The target was a bacterial DUF3842 family protein.

Target sequence: MKIGVVDGQGGGIGSQIVKKLRGVLPAEVEIFALGTNGVATANMMKAGATKGASGENAIILNIEQMDLVTGPIGIVLANSMLGELTPRVAEAVAGCRAHKVLLPVEKCGVEIAGIDHKRSLPRLIDEVVKRIEEMIGEKETVKPKGGEDAKEILLSDGCPPR

Starting minibinder sequence: MTEEEVKALARELAEIFAENGYGAYGNALNLAEAHGIDVDAVSAEHDAEAEEDTNESFLEFLIRAFERKGSLDEFVAFARSQ

In silico complex, binder last:
């Protein structure tokens, strides 16, 4: 299991995600710090990432090996982060095979309908971490049927039962 | 600091951070940890006591945590440079 955490600038969001993921995920889960620059990568490594690589080509190359990808929504938005998120990086991240769990942060010119844009960053990070933990638990515990969790099982494709 | 002063500062810092994206919030949490602040404890206090789950409301608690550590001036300088 490989999780790619993508960030730019100072790596602040990515670092907080890495820290919380490392606190709840098994040690065998590899966390890749994929920074647009060396400062972002280094801060994510300091927070507990397993491996790190920096720059456009490194992100594009490594993103295809990831099972899950996380970070601020800007990582799929061309020219975000004052241009550190190049169009090529945004295309590669958005188009990669990994399932993406992204923080819905406010950006100039982007709004996501149906969410509370005023929620605090720690709560948003907790939601990302919880969802990733659930997805990893689903892979480990998926059997024909078996014990039910406290809540109803959703269809594997995410559609509610009819 | 008084409650009014904390709220006014939190509003100012929230406006600065919102203009420059949520990356500044993440950097602020990293700075807090560098100063020995238990960010998870601050988050738990916010969950238990705050009336709203907003970045501005969270900043009030973070400001108080920096004040307790004697590092508030450094936090304010950091925040205003974002």
């Amino acid at each position: 299991m490989k999780i790619g955490v993508v960030d730019g600038q100072g790596g602040g969001i990515g670092s907080q995600i890495v820290k919380k993921l490392r606190g709840v995920l098994p040690a065998e889960v590899e966390i890749f710090a994929l920074g647009t620059n060396g400062v972002a990568t280094a801060n994510m490594m300091k927070a507990g990432a397993t491996k790190g690589a920096s720059g456009e080509n490194a992100i594009i190359l490594n993103i295809e090996q990831m099972d899950l990808v996380t970070g601020p929504i800007g990582i799929v938005l061309a020219n975000s982060m004052l241009g550190e998120l190049t169009p090529r990086v945004a295309e590669a991240v958005a188009g990669c095979r990994a399932h993406k769990v992204l923080l819905p942060v406010e950006k100039c010119g982007v709004e996501i309908a149906g969410i509370d844009h005023k929620r605090s960053l720690p709560r948003l990070i907790d939601e990302v971490v919880k969802r990733i933990e659930e997805m990893i638990g689903e892979k480990e515990t998926v059997k024909p049927k078996g014990g039910e969790d406290a809540k109803e099982i959703l269809l594997s494709d995410g559609c509610p039962p009819r | 600091m008084t409650e009014e002063e904390v709220k006014a500062l939190a509003r100012e810092l929230a406006e600065i951070f919102a203009e420059n994206g949520y990356g500044a919030y993440g950097n602020a949490l990293n700075l807090a940890e560098a100063h020995g602040i238990d960010v998870d404890a601050v988050s738990a206090e916010h969950d238990a006591e705050a009336e709203e789950d907003t970045n501005e409301s969270f900043l009030e608690f973070l400001i108080r945590a920096f004040e307790r550590k004697g590092s508030l001036d450094e936090f304010v300088a950091f925040a205003r440079s974002q």

All structures and binding effects described here were predicted by a model, and none was measured.

The first design combined G26Q, E33H and D53E, and computed binding fell far below that of the starting binder. Binder G26 had sat just within reach of target G12, I13, Q16 and L121, while binder E33 and D53 had formed salt bridges with target K19 and R119, respectively. The variant could not be placed reliably, so its contacts were unknown. Crowding by the glutamine and loss of the charge at position 33 were both plausible causes.

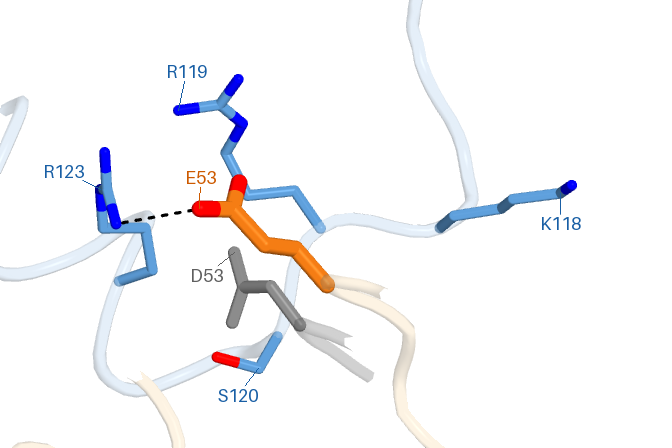
D53E near target K118, R119, S120 and R123, with the old side chain gray, the new one orange and target residues blue. Only one of the repeated predictions is pictured each time, with dashes for its possible hydrogen bonds; the text follows the consensus of the predictions, so the two can differ.

D53E alone left predicted binding about level with the start. In this binder loop, aspartate had paired with target R119 and hydrogen-bonded to S120. Glutamate paired with target R123 instead and made a backbone hydrogen bond with S120, while binder Y22 lost its contact with target L124. One salt bridge apparently stood in for another, which suggested that the earlier drop had involved G26Q or E33H. The swap was not kept.

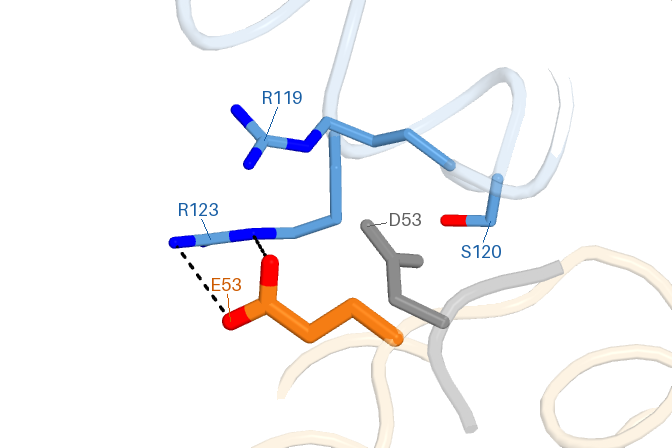
D53E beside target R119, S120 and R123.

With Y25L, in the binder's second helix, computed binding went up sharply. Both tyrosine and leucine rested against target L121, and binder N55 lost a backbone hydrogen bond to target K118, so the contacts did not explain the gain. A smaller, purely aliphatic side chain may simply have fitted the target leucine better. This became the best design so far.

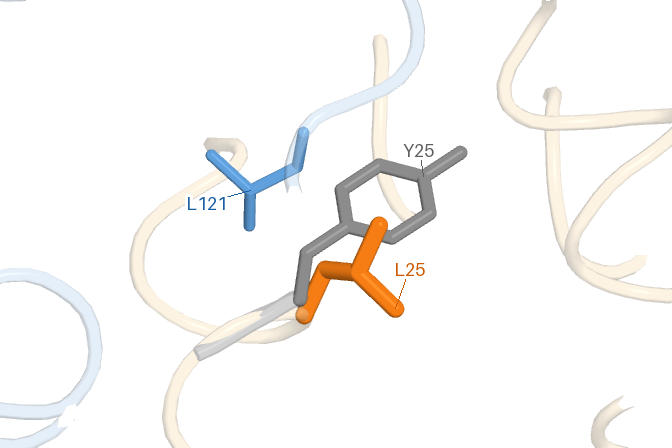
Y25L next to target L121.

L25V, at the same position, was predicted to bind worse than the leucine version. Valine still met target L121, but it is shorter and branches close to the backbone, which helices tolerate less well. Taken with the tyrosine result, this pointed to a preference for leucine's reach and shape over smallness as such. L25 stayed.

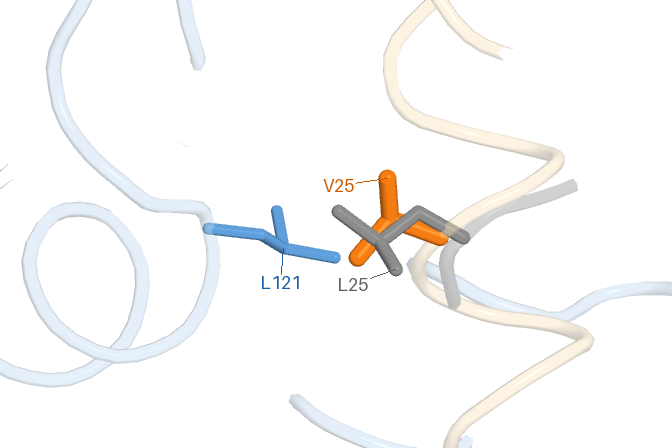
L25V next to target L121.

A design carrying G26N, L29H and E33W was far less likely to bind, by the model, and was dropped. Beforehand, binder G26 had lain close to the target surface, L29 had leaned on target Q16, and E33 had paired with target K19. No dependable pose emerged afterward. Added bulk along this face of the second helix, or the missing negative charge, could have been responsible.

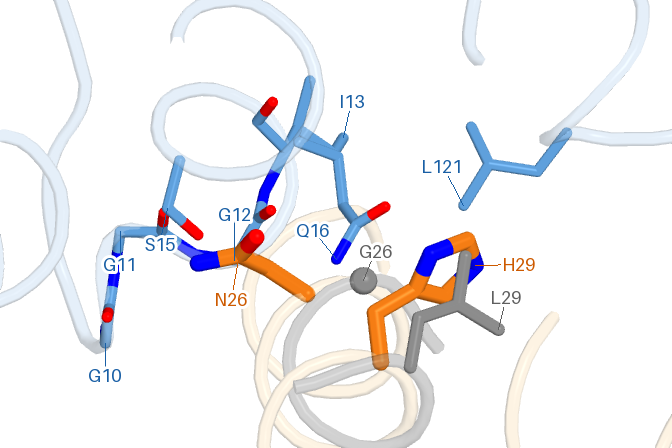
G26N and L29H laid onto the earlier design's pose, near target G12, I13, Q16 and L121.

G21A, L25A and D40K together also sent computed binding steeply down. Binder G21 had made no lasting contact, but L25 had covered target L121, and D40, in the third helix, had formed salt bridges with target K19 and K20. The new pose was too uncertain to read. Alanine at 25 would offer less hydrophobic surface, and lysine at 40 would face like charges, though neither effect was isolated. None of the swaps was retained.

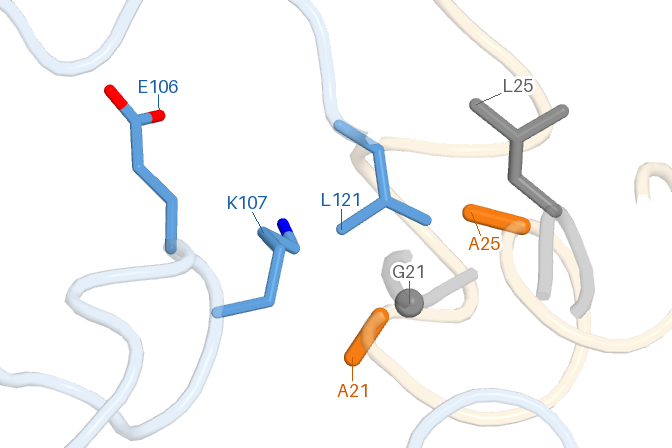
G21A and L25A with target E106, K107 and L121.

N20E, in the binder's first helix, made no appreciable difference to predicted binding. Neither asparagine nor glutamate held a steady contact with the target, so the added charge probably had little to act on. The Y25L binder remained the best design so far.

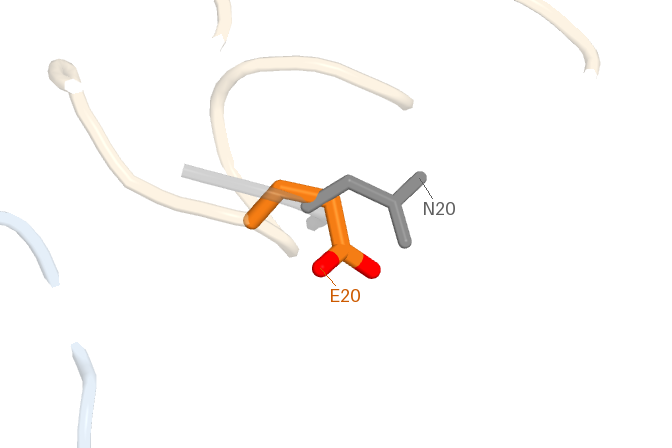
N20E, with no target residue close enough to be drawn.

The combination of S43L, D47W and T54Y was expected to be a weaker binder. Binder L43 settled against target P122, which serine had only grazed. Binder W47 lay against target R123, replacing an aspartate close to the like charge of target D126. In the binder's loop, Y54 kept threonine's contact with target K118 and added a backbone hydrogen bond to it. These seemingly favorable contacts did not account for the decline, and the design was set aside.

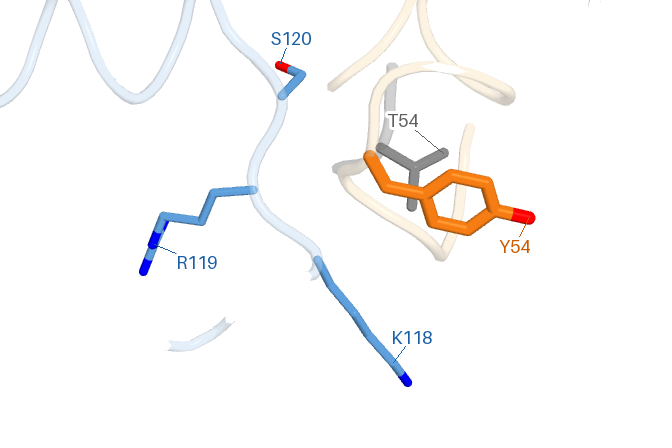
T54Y alongside target K118, R119 and S120.

N20E returned with N27D and R64Q, and this design was predicted to bind better. Binder N27, in the second helix, had touched target G10 and hydrogen-bonded to the backbone of G12. Aspartate kept those contacts and also bonded to the backbone of target G10. Glycine-rich loops often expose backbone NH groups that suit a carboxylate. Binder positions 20 and 64 had no steady contacts before or after, making N27D the likeliest contributor, although it was not tested alone. All three swaps were carried forward.

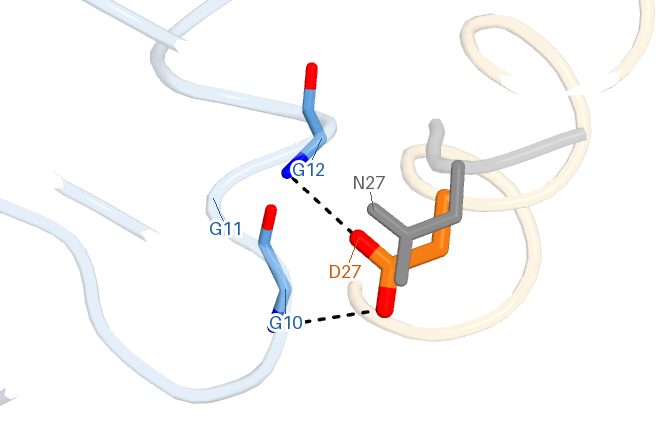
N27D at target G10, G11 and G12.

Computed binding dropped heavily with A18I, Y22R and L29V. Binder position 18 stayed at the fringe near target K107, with isoleucine also brushing E106. Binder Y22 had lightly touched target I13 and L121, whereas arginine found no stable partner. Binder V29 still met target Q16, as leucine had, but binder N30 lost its hydrogen bond to target S15. A charge beside a hydrophobic patch and a less helix-friendly valine may both have hurt. The design was discarded.

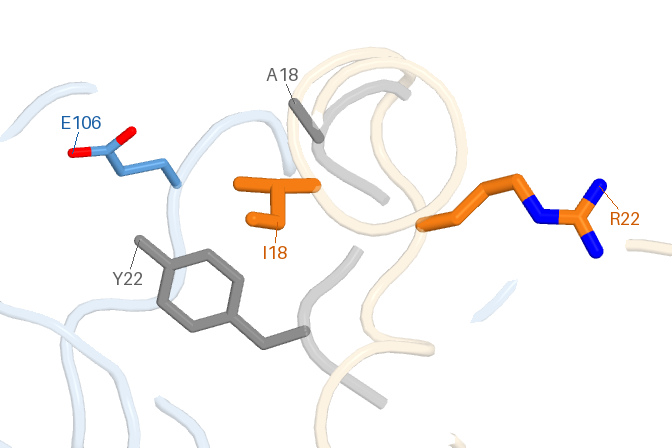
Y22R and A18I near target E106, with the old binder laid onto the new pose.

G26S on its own was predicted to bind much worse than the best design so far. Glycine had only skimmed target G12, I13 and L121, while serine pressed against G12 and I13. Next door, binder D27 lost its packing against target G10 and its hydrogen bond to the G12 backbone. Even a small side chain seemed to prop the helix away from the target's glycine loop, a reading that also fitted the designs containing G26Q and G26N. Glycine was retained.

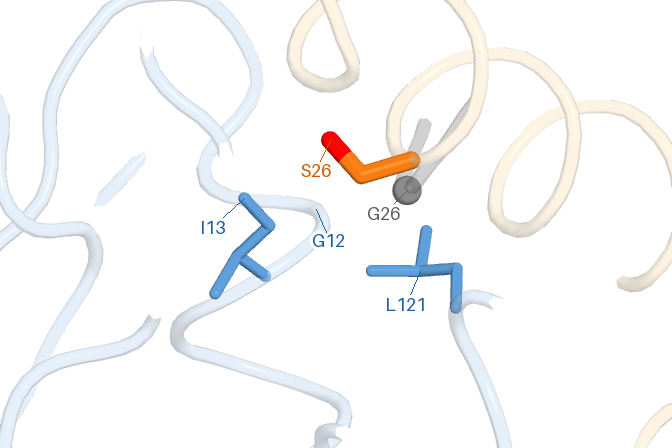
G26S among target G12, I13 and L121.

E20V, A24P and N30L gave what was expected to be a stronger binder. Binder N30 had hydrogen-bonded to target S15 and Q16; leucine gave up those bonds and nestled against target G12 and N43. Binder P24 came into faint contact with target Q9, and V20 still had no steady partner. Binder D27 also gained a hydrogen bond to the backbone of target G11. The leucine's packing, or a proline steadying the start of the helix, may have seated the aspartate better. With all three swaps, this became the best design so far.

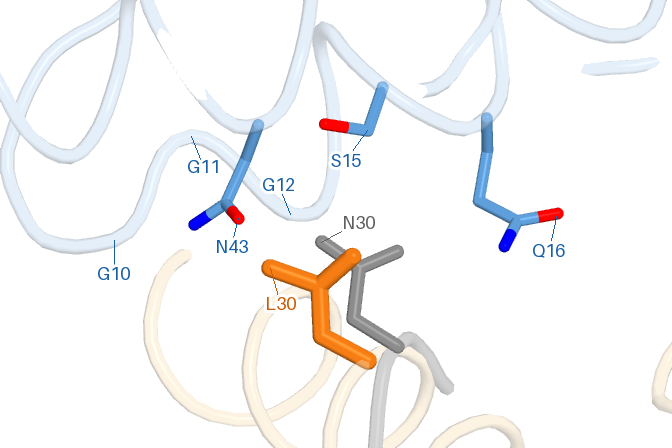
N30L with target G12, S15, Q16 and N43.

D27N, D47W and D53Y made the binder far less likely to bind, by the model. Binder N27 kept the hydrogen bond to target G12 but lost those to G10 and G11. Binder D47 and D53 had both formed salt bridges with target R123; now W47 had no lasting contact, and Y53 kept only its backbone bond to target S120. A new hydrogen bond from the backbone of binder A18 to target K107 apparently could not offset the loss of these carboxylates. The aspartates stayed.

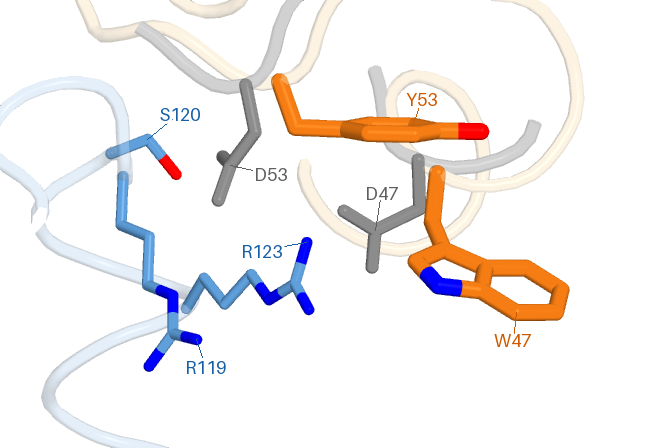
D53Y and D47W near target R119, S120 and R123.

For G23S, D27N and L29S, computed binding again went down by a wide margin. Binder S23 hydrogen-bonded to target Q9, which glycine had scarcely reached, and S29 added a hydrogen bond to the existing contact with target Q16. However, binder N27 lacked the bonds to target G10 and G11, E33 lost its hydrogen bond to target Q16, and D40 lost its salt bridge to target K20. The new polar contacts seemed a poor exchange, and the swaps were not adopted.

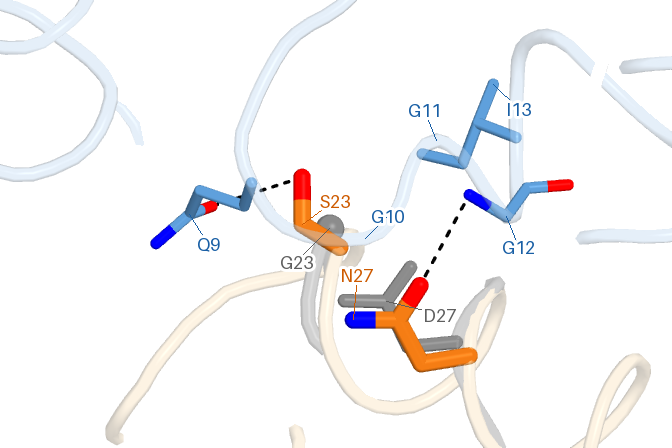
D27N and G23S along target Q9, G10, G11, G12 and I13.

A design with L25M, D53N and F58S was expected to be a much weaker binder. Methionine still lay against target L121. Binder N53 preserved the hydrogen bonds to target S120 and the packing against R123, but had no charge for the salt bridge. In the fourth helix, binder F58 had rested on target P122, which serine hardly reached, and binder D27 also lost its bond to target G11. Lost charge pairing and lost aromatic packing could each have contributed. These swaps were left out.

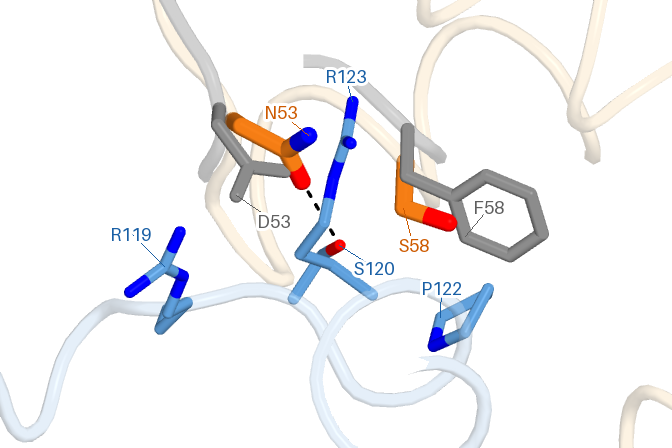
D53N and F58S beside target R119, S120, P122 and R123.

The best design overall was the one produced by E20V, A24P and N30L. It differed from the start by N20V, A24P, Y25L, N27D, N30L and R64Q, had a confidently modelled interface, and was predicted to bind far better.

Final sequence: MTEEEVKALARELAEIFAEVGYGPLGDALLLAEAHGIDVDAVSAEHDAEAEEDTNESFLEFLIQAFERKGSLDEFVAFARSQ

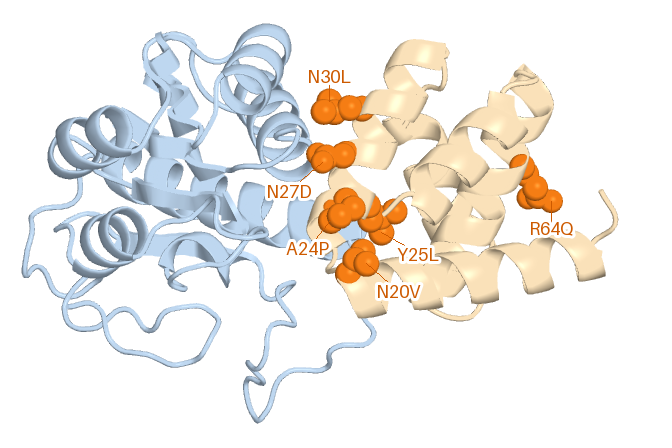
The final complex, with the target pale blue, the binder pale orange and side chains that differ from the start as orange spheres.

The predictions favored a binder helix lying close against the target's G10–G12 loop, with glycine at binder position 26 to leave room and aspartate at 27 to hydrogen-bond to the loop's backbone. Leucine at 25, against target L121, was the clearest single gain. The favored design also placed binder L29 on target Q16, L30 on target G12 and N43, Y22 on target V105, and F58 on target P122. Around them, acidic side chains met the target's basic ones: binder E33 paired with target K19, D40 with target K19 and K20, and D47 and D53 with target R123. Binder T54 and N55 lay along target K118–L121.

The predictions argued most directly against even a serine at binder position 26, and against tyrosine or valine at 25. On the less certain evidence of combined swaps, they also disfavored removing the interface carboxylates or replacing binder Y22, L29 or F58. Extra contacts from bulky or polar side chains were not, in themselves, a sign of better computed binding.